Single-residue changes in a minibinder designed against a Vulcanisaeta GTPase

The target is a GTPase from an unclassified Vulcanisaeta, or possibly one domain of it.

Target sequence: MSRVSQAEAWRRVRNVLEMSDLVLEVIDSRDPVETRNKRVEELLGKLGKPLIIVINKADLVPIDVLKEWKEYIGREYPTVFISAKNRLGTRKLIVSIKQHAPRLPVRVSVVGYPNVGKSTIINYLRVGTWLRQAQCLVGPSASRSSRLSSGSSS

Starting binder sequence: MYSLNDSNLTYEERAEVLNREFGITKEQISEIADDDNGIKYLFEKGKKIIESGQSKEELKEFVELLID

Structure prediction before any mutation:
Amino acid sequence: MSRVSQAEAWRRVRNVLEMSDLVLEVIDSRDPVETRNKRVEELLGKLGKPLIIVINKADLVPIDVLKEWKEYIGREYPTVFISAKNRLGTRKLIVSIKQHAPRLPVRVSVVGYPNVGKSTIINYLRVGTWLRQAQCLVGPSASRSSRLSSGSSS
Amino acid sequence: MYSLNDSNLTYEERAEVLNREFGITKEQISEIADDDNGIKYLFEKGKKIIESGQSKEELKEFVELLID
Repeated sequence: MSRVSQAEAWRRVRNVLEMSDLVLEVIDSRDPVETRNKRVEELLGKLGKPLIIVINKADLVPIDVLKEWKEYIGREYPTVFISAKNRLGTRKLIVSIKQHAPRLPVRVSVVGYPNVGKSTIINYLRVGTWLRQAQCLVGPSASRSSRLSSGSSS
Repeated sequence: MYSLNDSNLTYEERAEVLNREFGITKEQISEIADDDNGIKYLFEKGKKIIESGQSKEELKEFVELLID
């Protein structure tokens, strides 16, 4: 049952992001285009919220492809490559969060489509002296069908 | 002397082999591999690179990408 309107779902997303100090957008290195949410990125820009792109599952993609994604995405946003499953790059992620946080302790929201590894990353982020909160945000565009059925993109 | 074909190596022994074979320092390994799972993955990836005849530089570049 999906009676919740898209407007209501996006309002909830906006409210959570407004309360965040920094946002992590987790994308899957195997399919960055399909797992990137440009609408969330645009909203964060309007809200003036720091965004770090976390390219997860870097262990599953050839290095030449990863380098191309680093060039392309890294020009827009701070970008960290990790394999959360194999505990590769997770220490660097914490360093990057601290570097871009407007204050400590920081409130972090983690956004991303299903199965990009958000829960594994959140479990690694432990609340403590530097981290006030880490919250997983399920966006209104979590449904893949809503992206496929949209009209034209511009 | 330990090699990529040895089994049951400790973290330090694996780090020594990775350093010798690929030029990856212990400092670089500690920056990206939080536990035994990370270093074991790097070790197996290095073995596959050698077996496939790929350049040893590929593993070093992968480590550098994750550090950067």

All structures and outcomes here are computed, so each variant is judged by a prediction rather than a laboratory measurement.

The first variant carries E61Q in binder helix 4, where the glutamate forms a salt bridge with target K67. Predicted binding is about the same, and the starting design remains the baseline. Q61 hydrogen bonds to target K67 and touches target I63, while binder I67 loses its backbone hydrogen bond to target K92. A neutral polar group appears to be an adequate substitute for the charge.

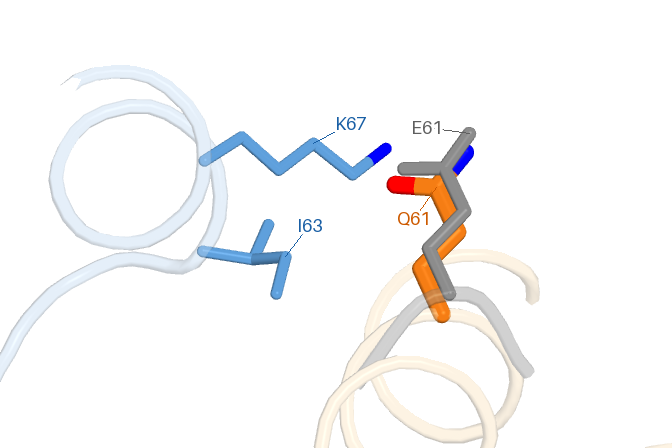
E61Q beside target I63 and K67, with the old side chain in gray, the new one in orange and target residues in blue. Dashes in these pictures mark polar contacts in a single prediction; only those that persist from model to model count as bonds in the text.

E61D shortens the same partner of target K67 while keeping its charge. The modelled interface holds level, and the change is not kept. D61 retains the salt bridge and touches target I63, and binder D68 gains a backbone hydrogen bond to target K92. The length of this side chain seems to matter little.

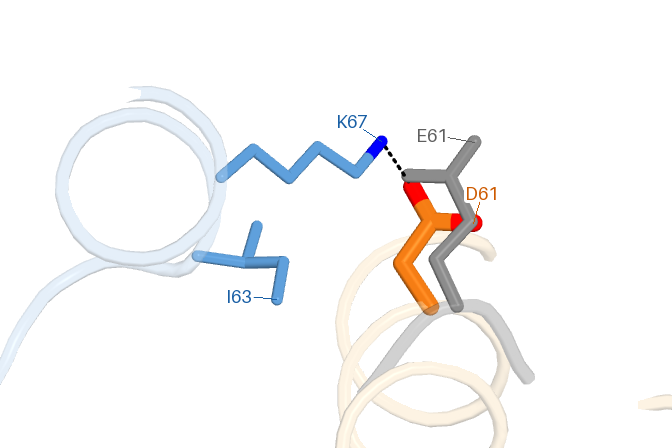
E61D with target I63 and K67.

In helix 3, N37V replaces an asparagine that only grazes target N86. This variant is predicted to bind better and becomes the baseline. V37 rests against target N86 and R87, so closer contact with that loop is a plausible source of the gain.

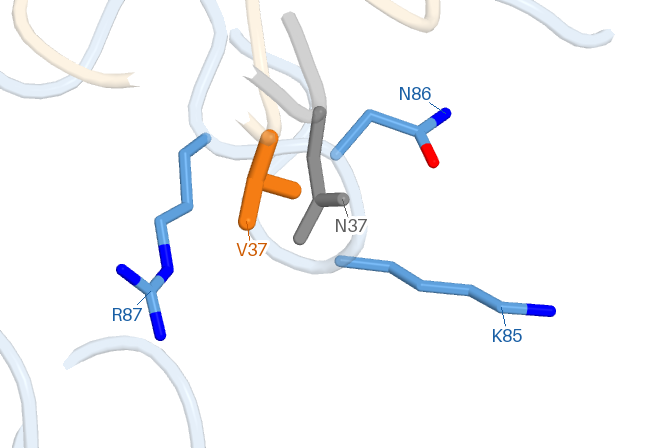
N37V with target K85, N86 and R87.

D34N removes the charge from a binder loop residue that, in the new baseline, makes only faint contact with target R91 and Y124. There is no appreciable change in predicted binding, so D34 stays. N34 lies against target R91, and binder D68 gains contact with target K70. The similar shapes of amide and acid may make the exchange easy to accommodate.

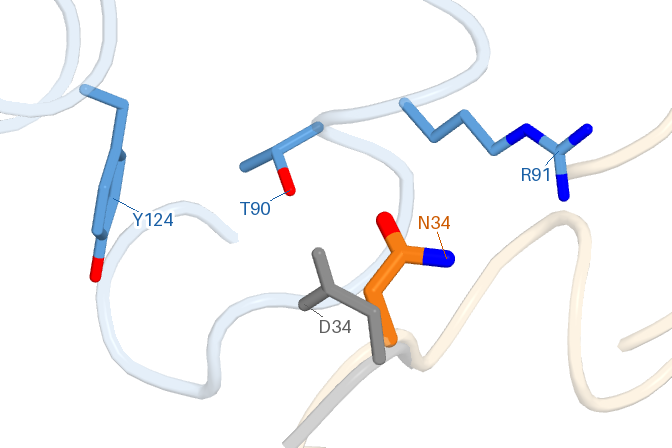
D34N with target T90, R91 and Y124.

I39L alters the branching of a helix 3 residue that has no consistent contact with the target. The modelled interface improves, and L39 joins V37 in the baseline. The leucine also lacks a consistent target contact, but nearby interactions shift. Binder Y41 gains a hydrogen bond to target D59, and binder K45 gains one to that residue's backbone, while binder V37 and L42 lose contact with target N86 and L88, respectively. The effect is probably indirect, perhaps through the way helix 3 is seated.

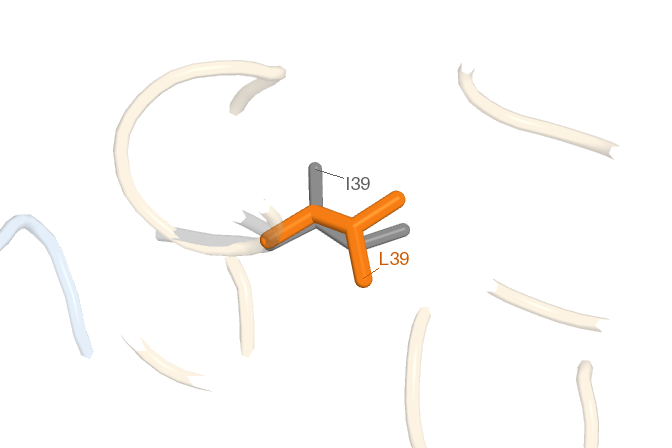
I39L, with no target residue near enough to be drawn.

I32V trims a helix 2 residue whose side chain touches target L88 and whose backbone hydrogen bonds to that of target G89. Predicted binding is better, and V32 is carried forward. The valine keeps the backbone bond and gives up the contact with target L88. A smaller side chain may let the two backbones settle together more easily.

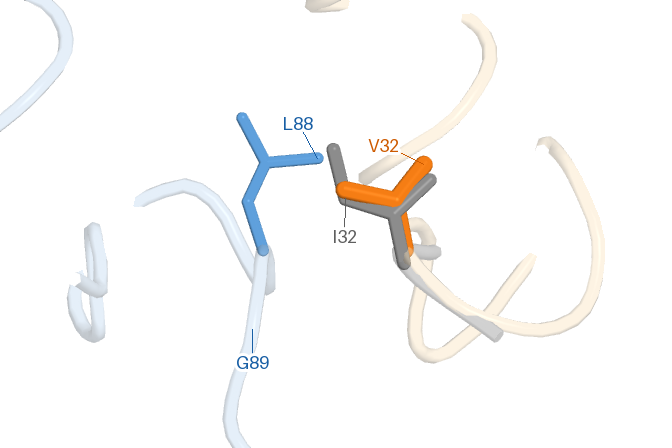
I32V with target L88 and G89.

E61A removes most of the glutamate, which now touches target I63, pairs with target K67 and sits near the like charge of target D64. The variant is predicted to bind about as well as the baseline, which is retained. A61 contacts only target I63. Either the salt bridge contributes little, or its loss is offset by relief of the repulsion.

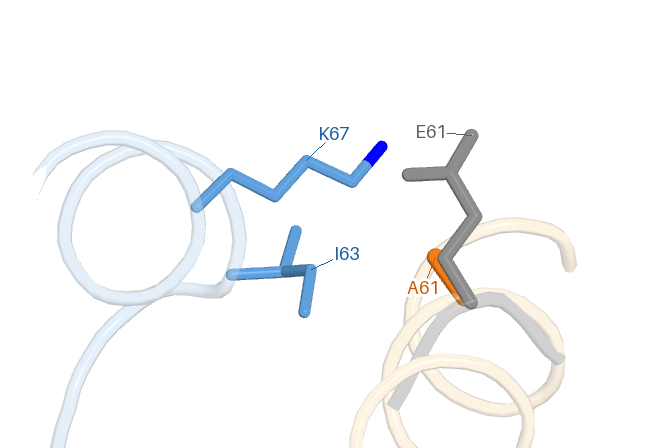
E61A with target I63 and K67.

F62T puts a small polar residue in place of a helix 4 ring that nestles among target A58, D59, L66 and L88. The modelled interface deteriorates, and F62 stays. T62 merely brushes target I63, although binder E58 gains a hydrogen bond to that residue's backbone. Threonine is probably too small to cover the largely nonpolar patch that the ring occupies.

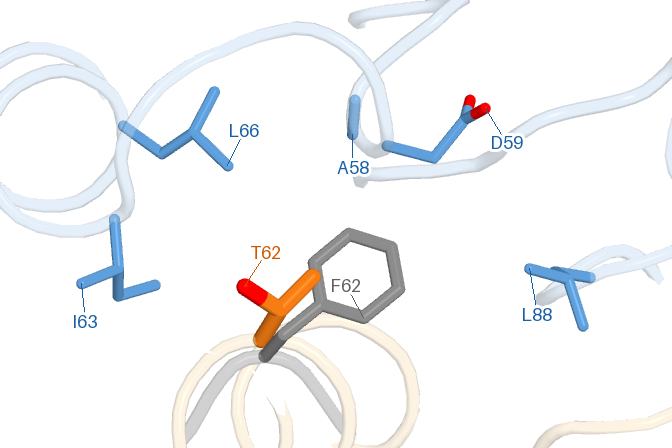
F62T with target A58, D59, I63, L66 and L88.

F62Y adds a hydroxyl to the same ring, amid the same target residues. This variant is predicted to bind worse and is set aside. Y62 still touches target A58, D59 and L88 and hydrogen bonds to the backbone of target D59, but it loses contact with target L66. The hydroxyl may displace the ring or be costly to bury, by more than the new bond repays.

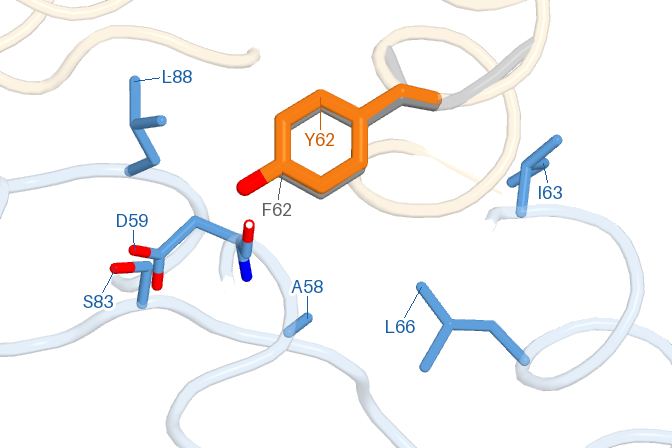
F62Y with target A58, D59, I63, L66, S83 and L88.

V32F introduces an aromatic ring where the valine's contact is its backbone hydrogen bond with target G89. Predicted binding is far worse, so the baseline keeps V32. F32 preserves that bond and reaches target L88, but binder D34 loses its backbone hydrogen bond and other contact with target R87, along with its hydrogen bond to target T90. A new salt bridge from binder D34 to target R91 and contact between binder L66 and target G89 do not compensate. Bulk at position 32 probably dislodges the neighboring binder loop, consistent with valine faring better than isoleucine.

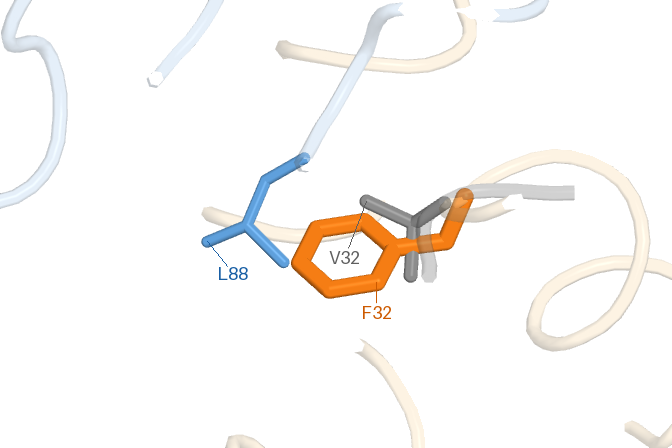
V32F with target L88.

E58K reverses the charge of a helix 4 residue that only skims target I63. The modelled interface is neither better nor worse, and E58 remains. K58 lies against target I63 and forms a salt bridge with target D64, while binder E61 loses its contact with target I63. The gains and loss may cancel, or the ion pair may be too exposed to water to add much.

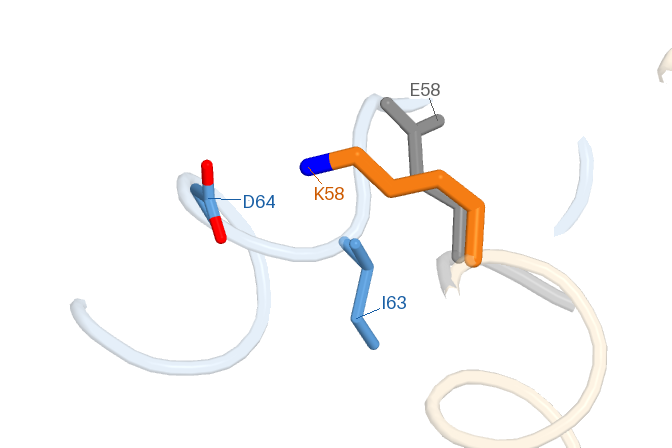
E58K with target I63 and D64.

Further along binder helix 4, L66Y replaces a leucine that sits against target F81 and L88. The variant is predicted to bind worse and is not adopted. Y66 keeps those partners and adds target I82 and G89, and binder V32 now touches target L88. However, binder K45 loses its hydrogen bond to the backbone of target D59, and binder E61 and F62 lose contact with target I63 and A58, respectively. The larger side chain seems to gain its contacts at the expense of the surrounding fit.

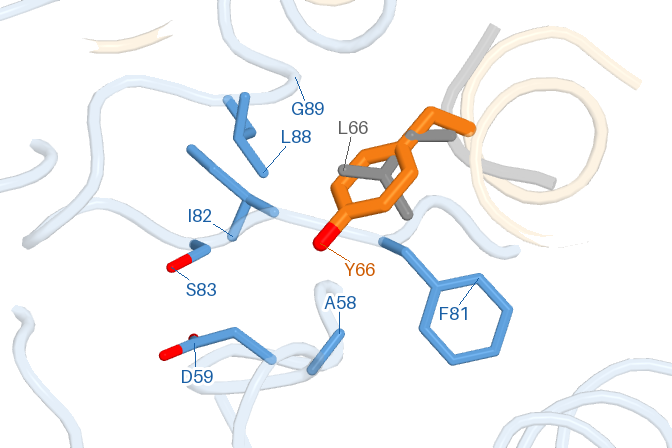
L66Y among target residues including F81, I82, L88 and G89.

D68E lengthens the binder's C-terminal residue, which makes a salt bridge with target K70 and a backbone hydrogen bond to target K92. Predicted binding is essentially unchanged, and the baseline stands. E68 makes the same interactions, suggesting that the chain end has room for the extra length.

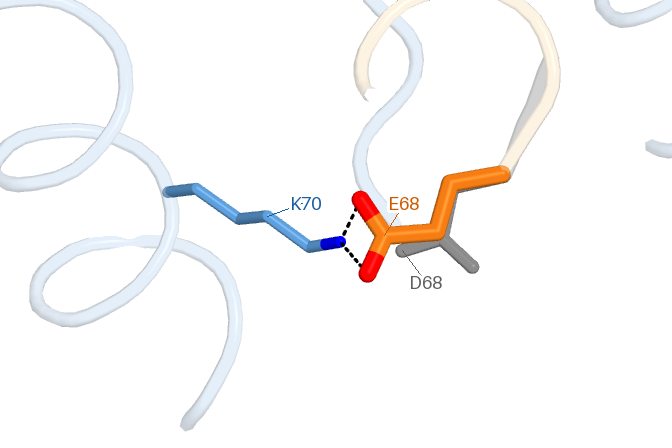
D68E with target K70.

E61Q recurs, now on a baseline in which the glutamate contacts target I63, pairs with target K67 and lies near target D64. The modelled interface is comparable, and E61 is retained. Q61 touches target I63 and K67 and replaces the salt bridge with a hydrogen bond. Together with the aspartate and alanine variants, this suggests that position 61 needs neither a charge nor a particular length.

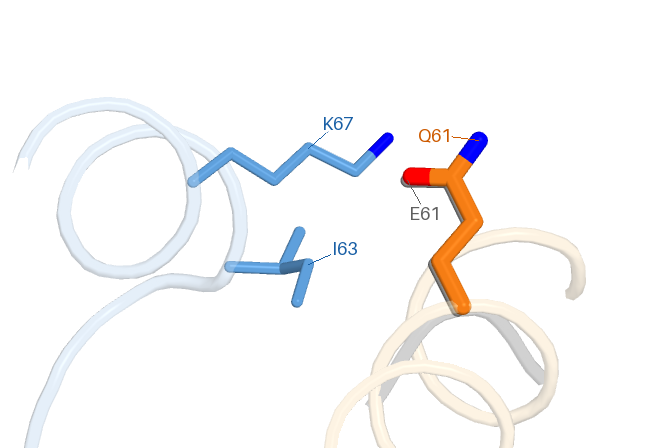
E61Q with target I63 and K67.

Y41Q exchanges a helix 3 ring for a flexible amide, at a position that hydrogen bonds to target D59 and lies against target D59, N86 and L88. Predicted binding stays about level, and Y41 remains in the baseline. Q41 touches only target N86. Elsewhere, binder D34 gains a salt bridge with target R91 and loses some contact with target T90, while binder L66 reaches target G89. These shifts may compensate, but the contacts do not clearly explain why losing the ring costs so little.

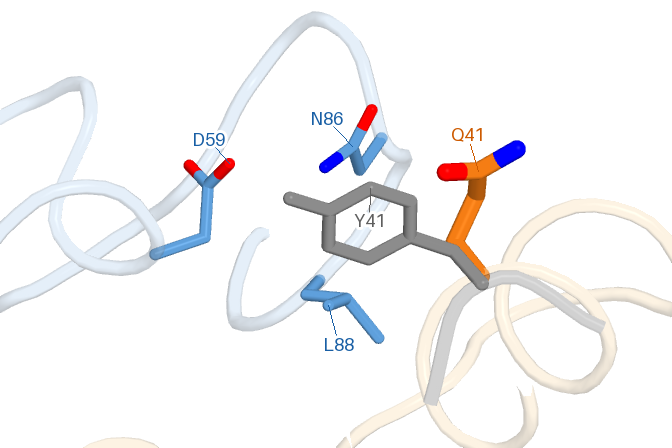
Y41Q with target D59, N86 and L88.

V37D places an acid where the valine leans on target R87. The variant is predicted to bind much like the baseline, so V37 stays. D37 also rests against target R87, without forming a salt bridge. The earlier gain at this position may therefore reflect contact with the arginine more than a need for a hydrophobic side chain.

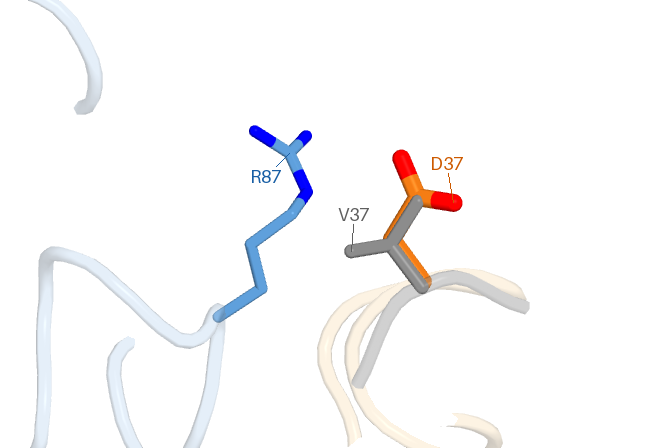
V37D with target R87.

D35L makes a binder loop position nonpolar, replacing an aspartate that lies alongside target R87 and forms a salt bridge with it. The modelled interface deteriorates, and D35 is kept. L35 still touches target R87 but cannot pair with its charge. Binder D34 also loses some contact with target R87 and T90, including its hydrogen bond to the latter, while binder L66 gains contact with target G89. The salt bridge probably helps to hold this loop in place.

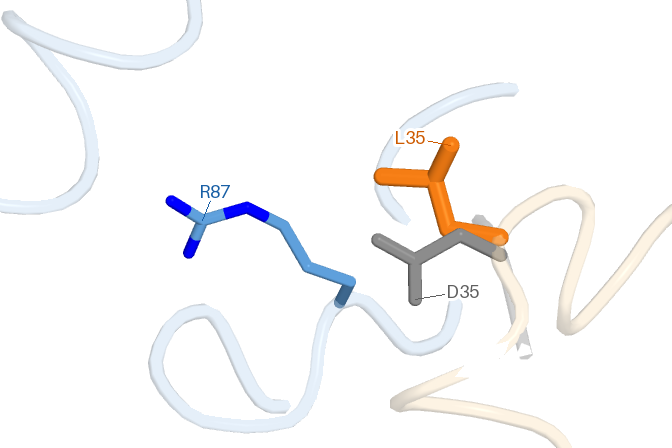
D35L with target R87.

The best design overall combines I32V, N37V and I39L. It is predicted to bind far better than the starting design, and its interface is modelled with confidence.

Final binder sequence: MYSLNDSNLTYEERAEVLNREFGITKEQISEVADDDVGLKYLFEKGKKIIESGQSKEELKEFVELLID

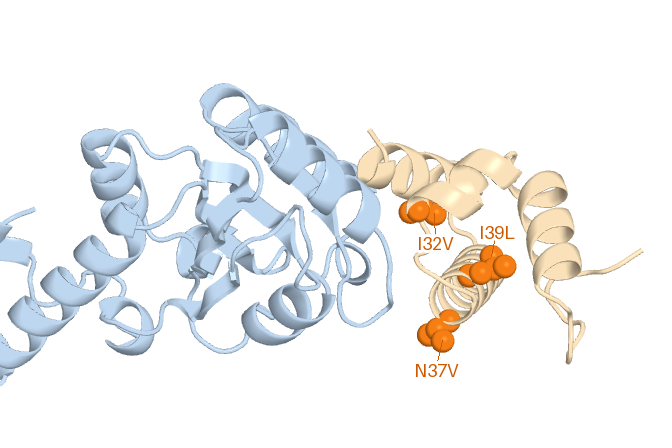
The final complex, with the target in pale blue, the binder in pale orange and the side chains changed by I32V, N37V and I39L as orange spheres.

The predictions favor a binder that follows the target loop from N86 to G89 and covers the adjoining nonpolar surface. Along the loop, binder positions 32 and 34 make backbone hydrogen bonds with target G89 and R87. The preferred binder side chains are a compact valine at 32, an aspartate at 35 to pair with target R87, and valine or aspartate at 37 to rest against that arginine, with leucine at 39 apparently helping indirectly. On the nonpolar surface, binder F62 suits target A58, L66 and L88, while binder L66 suits target F81 and L88. Binder L65 also lies there but is untested.

Binder positions 34, 41, 58, 61 and 68 tolerate the substitutions tried, and adding or removing salt bridges to target D64 and K67 has little predicted effect. The changes to avoid are a bulky ring at binder position 32, a nonpolar replacement for the acid at 35, a small polar residue or an added hydroxyl at 62, and a residue as large as tyrosine at 66, even where these create new contacts.